Engineer: The target is a DUF4258 domain-containing protein, or possibly one domain of it: MRNEKITYRLHSVKRMFERKISAEEVRYVLETGEAIEEYPDDTPYPSRLILGCYKGRIIHIVAANNRLDEEIIVITVYEPDPSEWDQECKKRIR

The starting design is an antibody Fv: VH: EVQLVESGGGLVQPGGSLRLSCAASGFTISTDNIHWVRKAPGKGLEWVARIDVFFGITRYADSVKGRFTISADTSKNTAYLQMNSLRAEDTAVYYCSRPNKKKGPFLQYWGQGTLVTVSS VL: DIQMTQSPSSLSASVGDRVTITCRASQDIVSFLAWYQEKPGKAPKLLIYSATSLQSGVPSRFSGSRSGTDFTLTISSLQPEDFATYYCQQYAGLPFTFGQGTKVEIK

In silico complex, binder last:
């Protein structure tokens, strides 16, 4: 892993506890997952929705990149609701 | 109209170095993931490396860690694979590839490959 | 790392035959599995993604299925252009890993 530090927003830590998503799972998804949506207008930094799978568990992470401070900011973490997402949890169902 | 074109392959002695290039057109690499995959003679496909250009995160296969470095130059819309301390088992056709962001992380777009031969 | 065990390593078949190729994942990868076709001198070509979804432009004789961690590629009626090597690949996480490949040869 590079020298970037991972900073968690308070709400993401709360959701991790509520949904029993570990820091190990989050790190795995950040390192091995792929972006499926981009939010270039997010402030203070642009962000992306990342899709990953940890031992059969599908996890979405919204994270921003603070390149100046070499920091990845975890904004939210959740398991995608199958009623709102397609079978691979990458496209919203309407 | 997405295109990926690899270049920089050739014959090199063991312990030598080469830099492969992956020139992209039809998309902007600054918002994408670029992968390298290789196929050695008589063997199957092996994933080598990925760069997530947006986050600057790189990952490598264990077989190449410490020897290969993936990078990107967004001003040239080009990714690179710097290969150092080359070994005979690194002989392969090297492909760059990218996923379809809207469909998932699977590798939809591939270049035609560049051959690297590591031989005495 | 996720290991993909593909079988058979090769098979011989005639035009018109039904061909099946299997892969097993060493852990649950949900449906994050792709199938590729490779011909000599050509880059791999995506056939199936999401275990069962047919890539645009791929003939409907190709299909994929999943049962747990077991995945199958089926060619319902083999055509002359289908003689190639086929690979499964998991994309649930890095490192991406491929099956060993299945060479489909003319009988």

How does it sit?

Analyst: Structures and outcomes here are all computed, so any effect on binding is a judgment drawn from a predicted interface, not a measurement. Numbering runs sequentially along each chain.

In heavy-chain CDR-H2, Phe54 and Phe55 rest on the target's strands around Arg48, Ile50 and Asn65, while Arg50 hydrogen-bonds to the backbone of target Glu31 and Gly33, at the end of a helix. CDR-H1 and CDR-H3 reach target Glu34 and Glu38. Light-chain Phe32 covers target Leu51, Cys53 and Ile58, and light-chain Leu94 meets target Thr32.

Engineer: What comes of heavy-chain Arg59 to Lys in CDR-H2, with Lys102 to Asn in CDR-H3?

Analyst: The modelled interface improves, and this mutant becomes the running best. Position 59 loses its salt bridge to target Glu31, previously unengaged position 102 now grazes target Lys91, and heavy-chain Lys101 settles against target Glu38. Removing a positive charge near a target lysine may help, but neither edit can be credited alone.

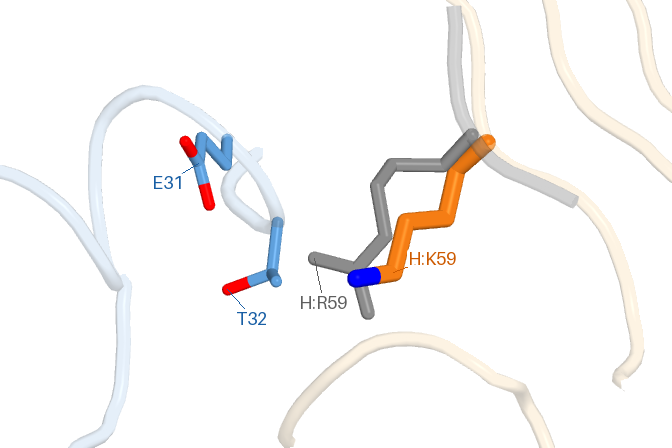
Heavy-chain Arg59 to Lys beside target Glu31 and Thr32, with the old side chain gray, the new one orange and target residues blue. These views use one predicted model apiece and draw its polar contacts as dashes; the description keeps to bonds found in a majority of the models.

Engineer: And heavy-chain Phe106 to Gly, in CDR-H3?

Analyst: It outperforms the running best in silico and is kept. Neither residue holds a lasting contact with the target. Elsewhere, heavy-chain Arg50 gains contact with target Thr32, and the backbone hydrogen bond to target Arg48 passes from heavy-chain Thr31 to Ser30. The benefit may be indirect, with glycine letting the loop settle differently.

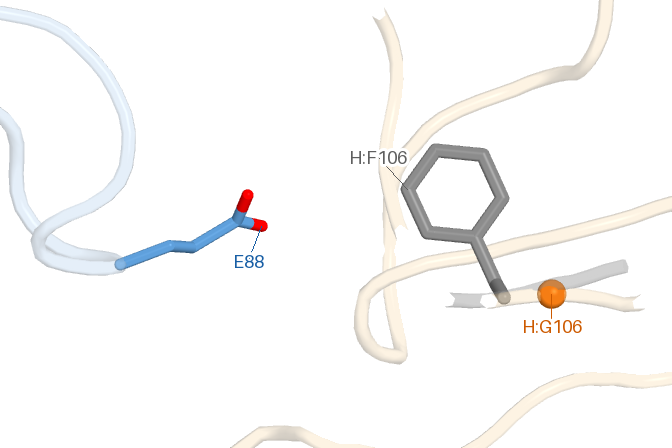
Heavy-chain Phe106 to Gly, shown with target Glu88.

Engineer: What about heavy-chain Thr31 to Val in CDR-H1, with Lys59 back to Arg?

Analyst: The modelled interface deteriorates, so both are dropped. Lys59 by now forms a salt bridge with target Glu31, and arginine merely matches it. Val31 takes the backbone bond to target Arg48 from heavy-chain Ser30, and heavy-chain Arg50 loses target Thr32. These small shifts don't reveal which edit is responsible.

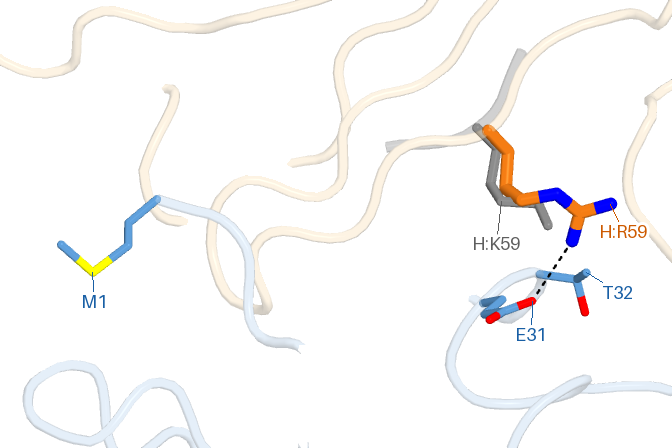
Heavy-chain Lys59 to Arg, near target Met1, Glu31 and Thr32.

Engineer: How does heavy-chain Lys103 to Leu fare, in CDR-H3?

Analyst: The modelled interface is essentially unchanged, and lysine stays. It has no persistent contact here, and leucine only brushes target Lys91, so this side chain seems to contribute little.

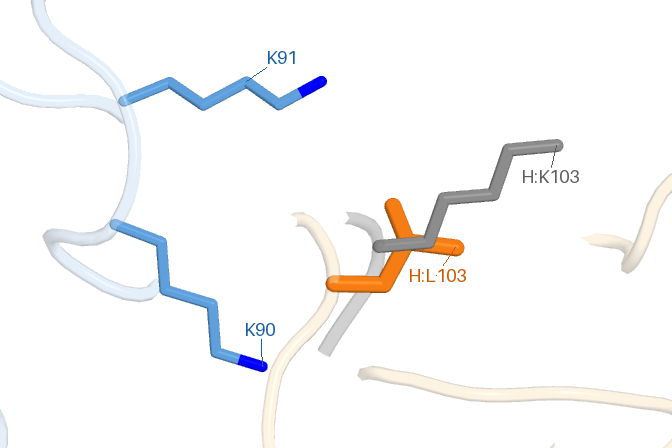
Heavy-chain Lys103 to Leu, with target Lys90 and Lys91.

Engineer: Heavy-chain Arg50 to Phe, in CDR-H2?

Analyst: That mutant underperforms badly in silico and is discarded. Arginine donates hydrogen bonds to the backbone of target Glu31 and Gly33 and leans on Thr32; with phenylalanine, the complex cannot be placed reliably. Helix ends often expose carbonyl oxygens, which a phenyl ring has no donor to satisfy.

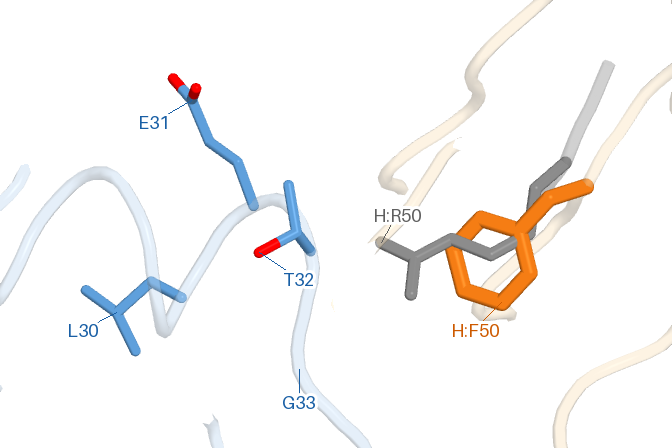
Heavy-chain Arg50 to Phe, beside target Leu30, Glu31, Thr32 and Gly33.

Engineer: What does heavy-chain Pro105 to Arg do in CDR-H3?

Analyst: It improves the modelled interface and is carried forward. Proline simply rests against target Glu34, whereas arginine adds a salt bridge to it and reaches target Leu51. Pairing that charge plausibly outweighs the contacts lost between heavy-chain Arg50 and target Thr32 and between light-chain Phe32 and target Leu51.

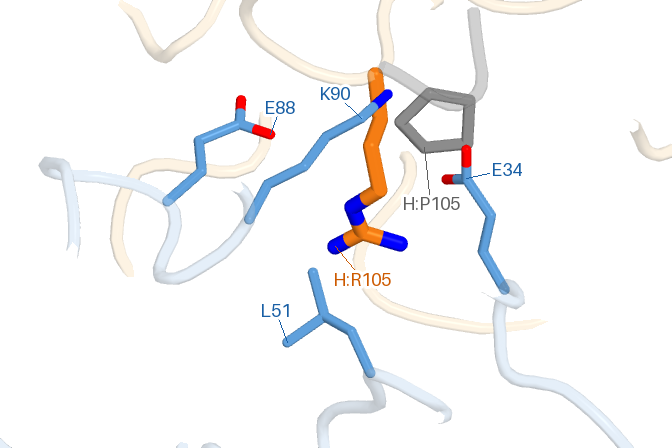
Heavy-chain Pro105 to Arg, among target Glu34, Leu51, Glu88 and Lys90.

Engineer: And light-chain Ser50 to Asp, in CDR-L2?

Analyst: This one underperforms in silico, so serine remains. Aspartate gains a salt bridge to target Lys90 but gives up serine's hydrogen bond to target Glu88, and heavy-chain Asn100 loses its backbone bond to Lys90. Pressing a carboxylate against Glu88 probably costs more than the new bridge returns.

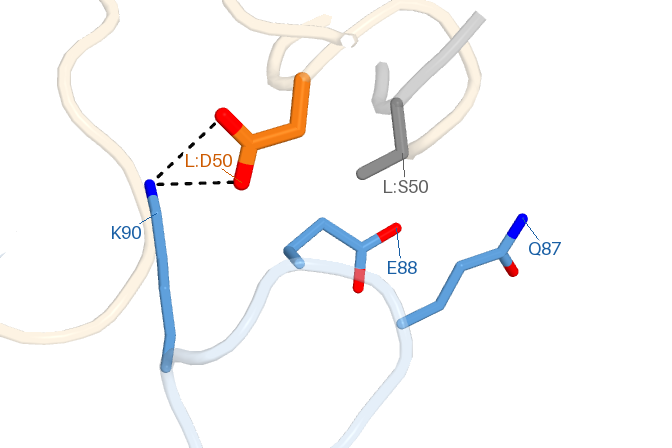
Light-chain Ser50 to Asp, with target Gln87, Glu88 and Lys90.

Engineer: How about heavy-chain Phe54 to Leu, in CDR-H2?

Analyst: The modelled interface deteriorates, and the edit is rejected. Phenylalanine lies across target Pro46, Ser47, Arg48 and Asn65, with backbone bonds to Asn65 and Arg67. Leucine keeps only the Arg67 bond. A new salt bridge from heavy-chain Asp52 to target Arg48 apparently cannot replace the broad, flat ring.

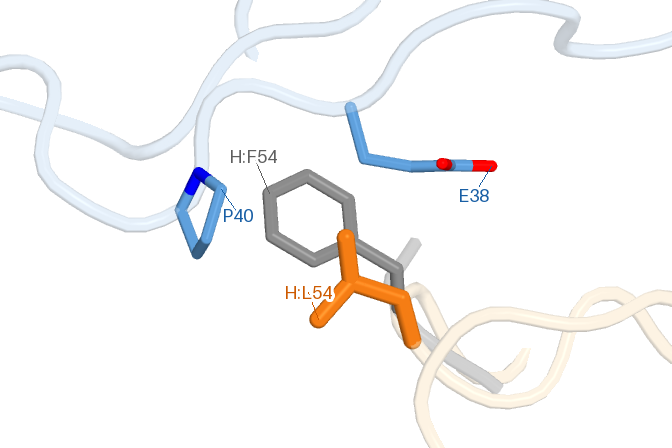
Heavy-chain Phe54 to Leu, with the old binder laid onto the new pose and target Glu38 and Pro40 drawn.

Engineer: What happens with heavy-chain Phe55 to Leu in CDR-H2, plus Gly104 to Met in CDR-H3?

Analyst: The pair outperforms in silico and becomes the running best. Leu55 retains target Ile50 and makes backbone bonds to target Asn3 and Asn65, giving up the ring's wider contact with Arg48, Ala63 and Ile72. Met104 keeps glycine's backbone bond to target Lys90 and adds a side chain against Glu34 and Leu51. Covering that partly hydrophobic surface could help, though this mutant alone cannot separate the edits.

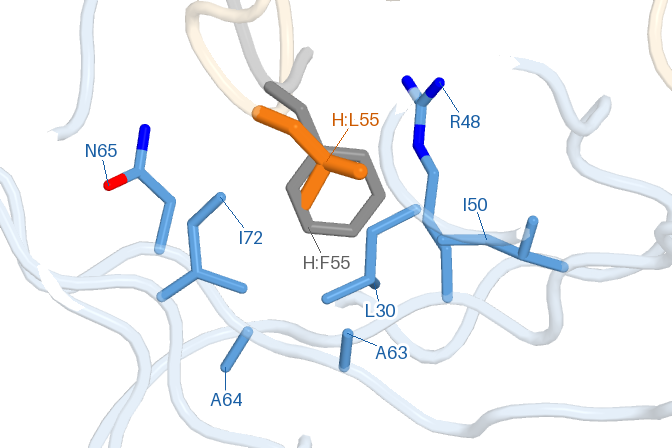
Heavy-chain Phe55 to Leu, among target Leu30, Arg48, Ile50, Ala63, Asn65 and Ile72.

Engineer: Heavy-chain Arg50 to Pro?

Analyst: The modelled interface deteriorates sharply, and arginine stays. The prediction finds no dependable arrangement for the complex. Proline cannot donate hydrogen bonds to the backbone of target Glu31 and Gly33, and it may also distort the binder's own backbone.

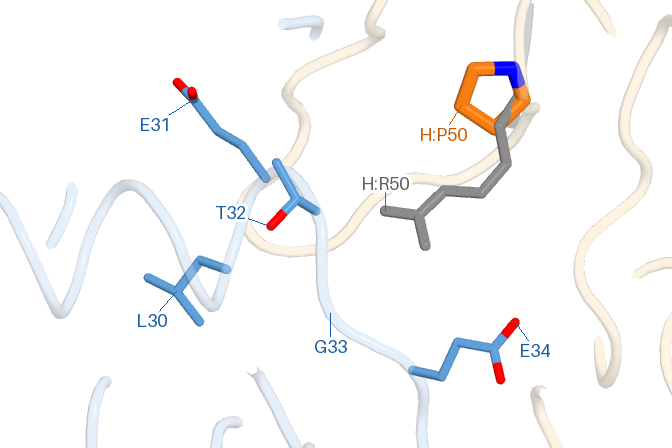
Heavy-chain Arg50 to Pro, laid onto the earlier design's pose, beside target Glu31, Thr32 and Gly33.

Engineer: What about light-chain Leu94 to Thr, in CDR-L3?

Analyst: It underperforms by a wide margin in silico and is set aside. Both residues touch target Thr32, but heavy-chain Asn102 and Lys103 lose hydrogen bonds to target Glu38 and Lys90, respectively. The smaller, more polar threonine may support the pose less well, though the contacts don't explain so large a drop.

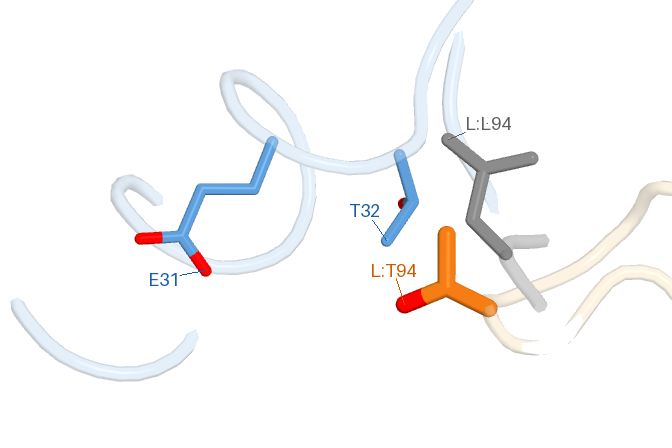
Light-chain Leu94 to Thr, next to target Glu31 and Thr32.

Engineer: And heavy-chain Leu55 to Arg?

Analyst: Here the modelled interface deteriorates severely, so leucine is retained. Its contact with target Ile50 and backbone bonds to Asn3 and Asn65 give way to an uncertain docking. A charged group likely fits poorly on this hydrophobic patch, especially with target Arg48 nearby.

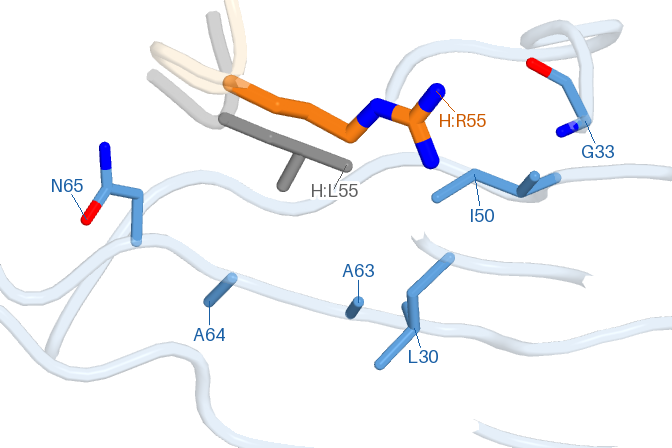
Heavy-chain Leu55 to Arg, laid onto the earlier design's pose, near target Leu30, Ile50, Ala63 and Asn65.

Engineer: How do heavy-chain Lys101 to Trp and Met104 to Leu fare together in CDR-H3?

Analyst: They underperform heavily in silico, and neither is kept. Trp101 forfeits the salt bridge to target Glu38 and finds no lasting replacement, while heavy-chain Asn102 loses its hydrogen bond to the same glutamate. Leu104 preserves methionine's contacts and also reaches target Ile36. That makes abandoning Glu38 the likelier cause, although the edits are not separated.

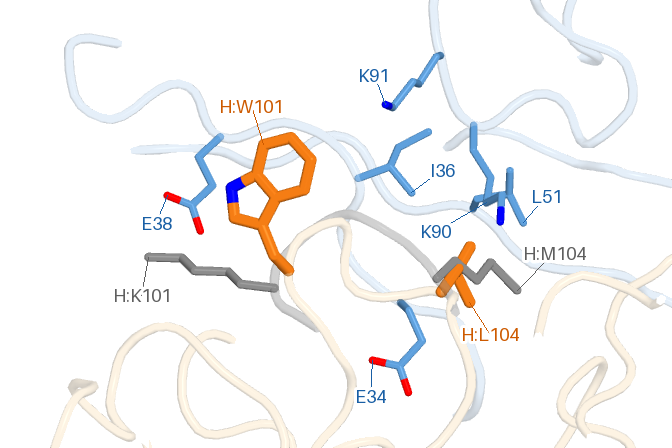
Heavy-chain Met104 to Leu and Lys101 to Trp, with target Glu34, Ile36, Glu38, Leu51 and Lys90.

Engineer: Heavy-chain Phe54 to Thr?

Analyst: A large deterioration of the modelled interface follows, and phenylalanine stays. Threonine still touches target Arg48 and keeps the backbone bond to Arg67, but loses Pro46, Ser47 and the Asn65 bond. Neighboring heavy-chain Leu55 also slips off target Ile50. As with leucine at 54, a smaller side chain seems unable to span this surface.

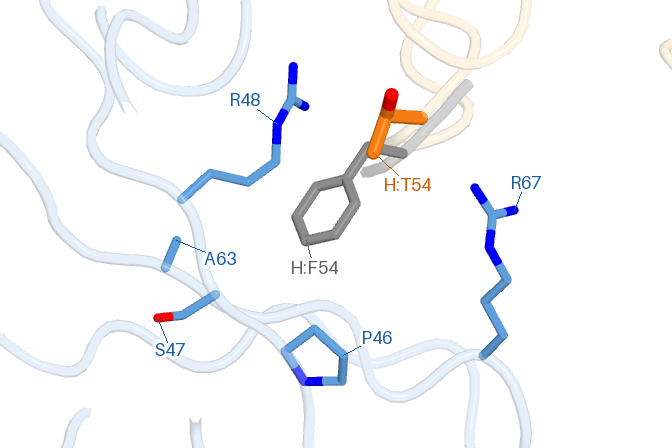
Heavy-chain Phe54 to Thr, with target Pro46, Ser47, Arg48 and Arg67.

Engineer: What if heavy-chain Leu55 goes back to Phe?

Analyst: The mutant performs about equally in silico, so the running best keeps leucine. The ring regains contact with target Arg48, Ala63, Asn65 and Ile72, at the expense of leucine's backbone bonds. Either hydrophobic residue appears to suit Ile50, which suggests that heavy-chain Met104 supplies most of the earlier paired gain.

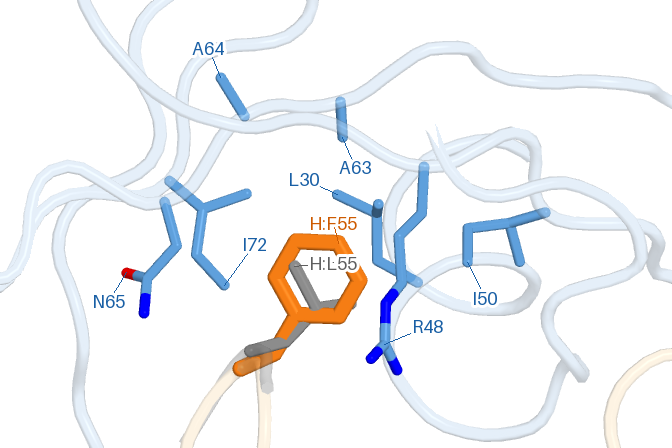
Heavy-chain Leu55 to Phe, among target Arg48, Ile50, Ala63, Asn65 and Ile72.

Engineer: What of heavy-chain Arg50 to Asn, with light-chain Val30 to Ser in CDR-L1?

Analyst: The modelled interface deteriorates greatly, and both are discarded. No trustworthy placement emerges. Asparagine can donate hydrogen bonds but may be too short to reach the backbone of target Glu31 and Gly33, while serine removes valine's hydrophobic bulk from target Gly56 and Ile58. Either could contribute.

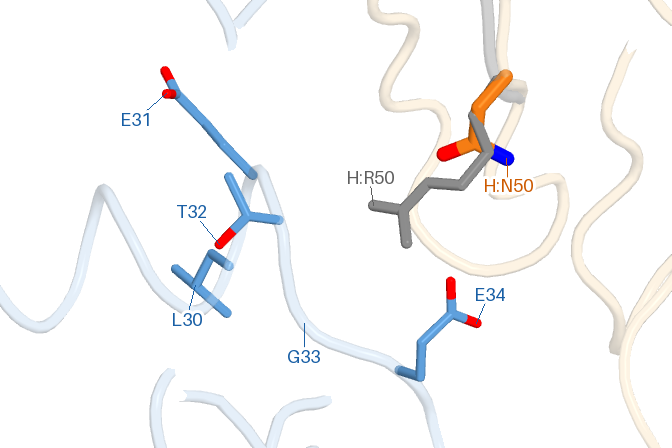
Heavy-chain Arg50 to Asn, beside target Glu31, Thr32, Gly33 and Glu34.

Engineer: And heavy-chain Leu55 to Pro, with light-chain Ile29 to Thr in CDR-L1?

Analyst: This mutant falls far behind in silico and is not adopted. Its binding geometry is unresolved. Proline lacks an amide hydrogen and restricts the loop, which could disrupt the backbone bonds to target Asn3 and Asn65. Ile29 only skims target Cys53, but may support its own loop, so the cause remains open.

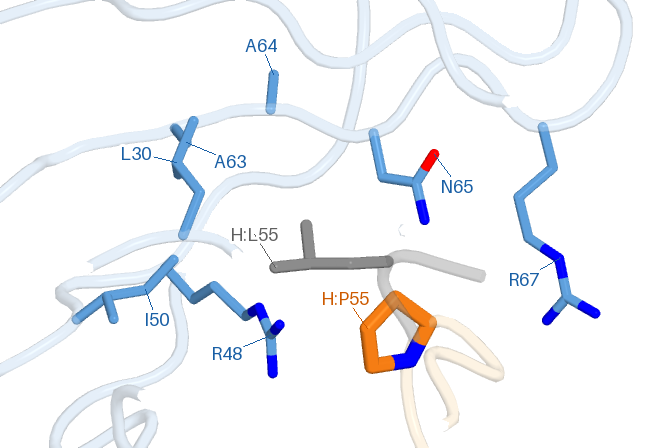
Heavy-chain Leu55 to Pro, near target Arg48, Ile50, Ala63 and Asn65.

Engineer: How about heavy-chain Leu55 to Lys, with light-chain Gln27 to Lys in CDR-L1?

Analyst: Again the modelled interface deteriorates steeply, leaving the running best in place. The complex has no credible predicted position. One edit puts a charge where leucine meets target Ile50, echoing the arginine mutant; the other puts a positive charge where glutamine rests against target Lys55. Both are plausible liabilities, and their shares are unknown.

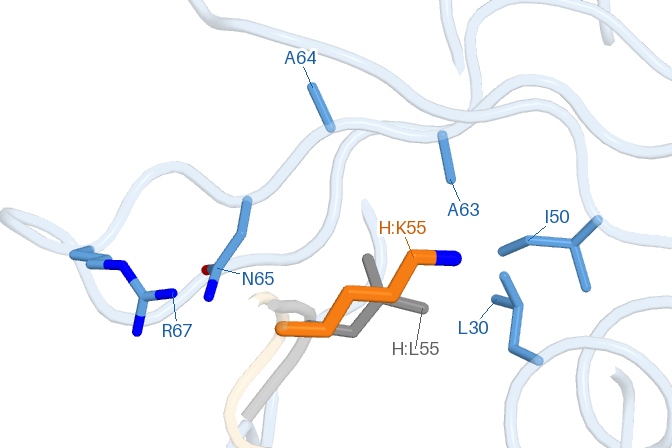
Heavy-chain Leu55 to Lys, laid onto the earlier design's pose, near target Leu30, Ile50, Ala63 and Asn65.

Engineer: Which design comes out best overall?

Analyst: The one carrying heavy-chain Phe55 to Leu, Arg59 to Lys, Lys102 to Asn, Gly104 to Met, Pro105 to Arg and Phe106 to Gly, with the light chain unchanged. It far outperforms the start in silico, and its interface is confidently predicted.

Its sequence is: VH: EVQLVESGGGLVQPGGSLRLSCAASGFTISTDNIHWVRKAPGKGLEWVARIDVFLGITKYADSVKGRFTISADTSKNTAYLQMNSLRAEDTAVYYCSRPNKNKMRGLQYWGQGTLVTVSS VL: DIQMTQSPSSLSASVGDRVTITCRASQDIVSFLAWYQEKPGKAPKLLIYSATSLQSGVPSRFSGSRSGTDFTLTISSLQPEDFATYYCQQYAGLPFTFGQGTKVEIK

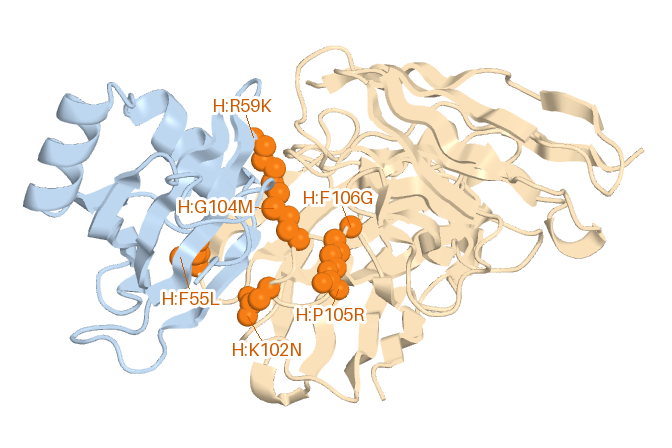
The whole final complex, with the target pale blue, the binder pale orange and side chains that differ from the start as orange spheres.

Engineer: So what does this target want from a binder?

Analyst: The predictions favor heavy-chain Arg50 as a long hydrogen-bond donor to the target's helix end, an aromatic ring at heavy-chain 54 across target Pro46 to Arg48, and leucine or phenylalanine at heavy-chain 55 against target Ile50.

In CDR-H3, they favor Lys101 and Asn102 engaging target Glu38, a hydrophobic side chain at 104 over target Leu51, and glycine at 106. Arginine is preferred to proline at 105, though in the final model it sits near the like-charged target Lys90 and no longer bridges to Glu34, so its role is uncertain. On the light chain, they favor Leu94 against target Thr32 and a neutral hydrogen-bonding residue at 50.

They disfavor replacing heavy-chain Arg50, shrinking heavy-chain Phe54 or light-chain Leu94, putting positive charge or probably proline at heavy-chain 55, and placing an acid beside target Glu88.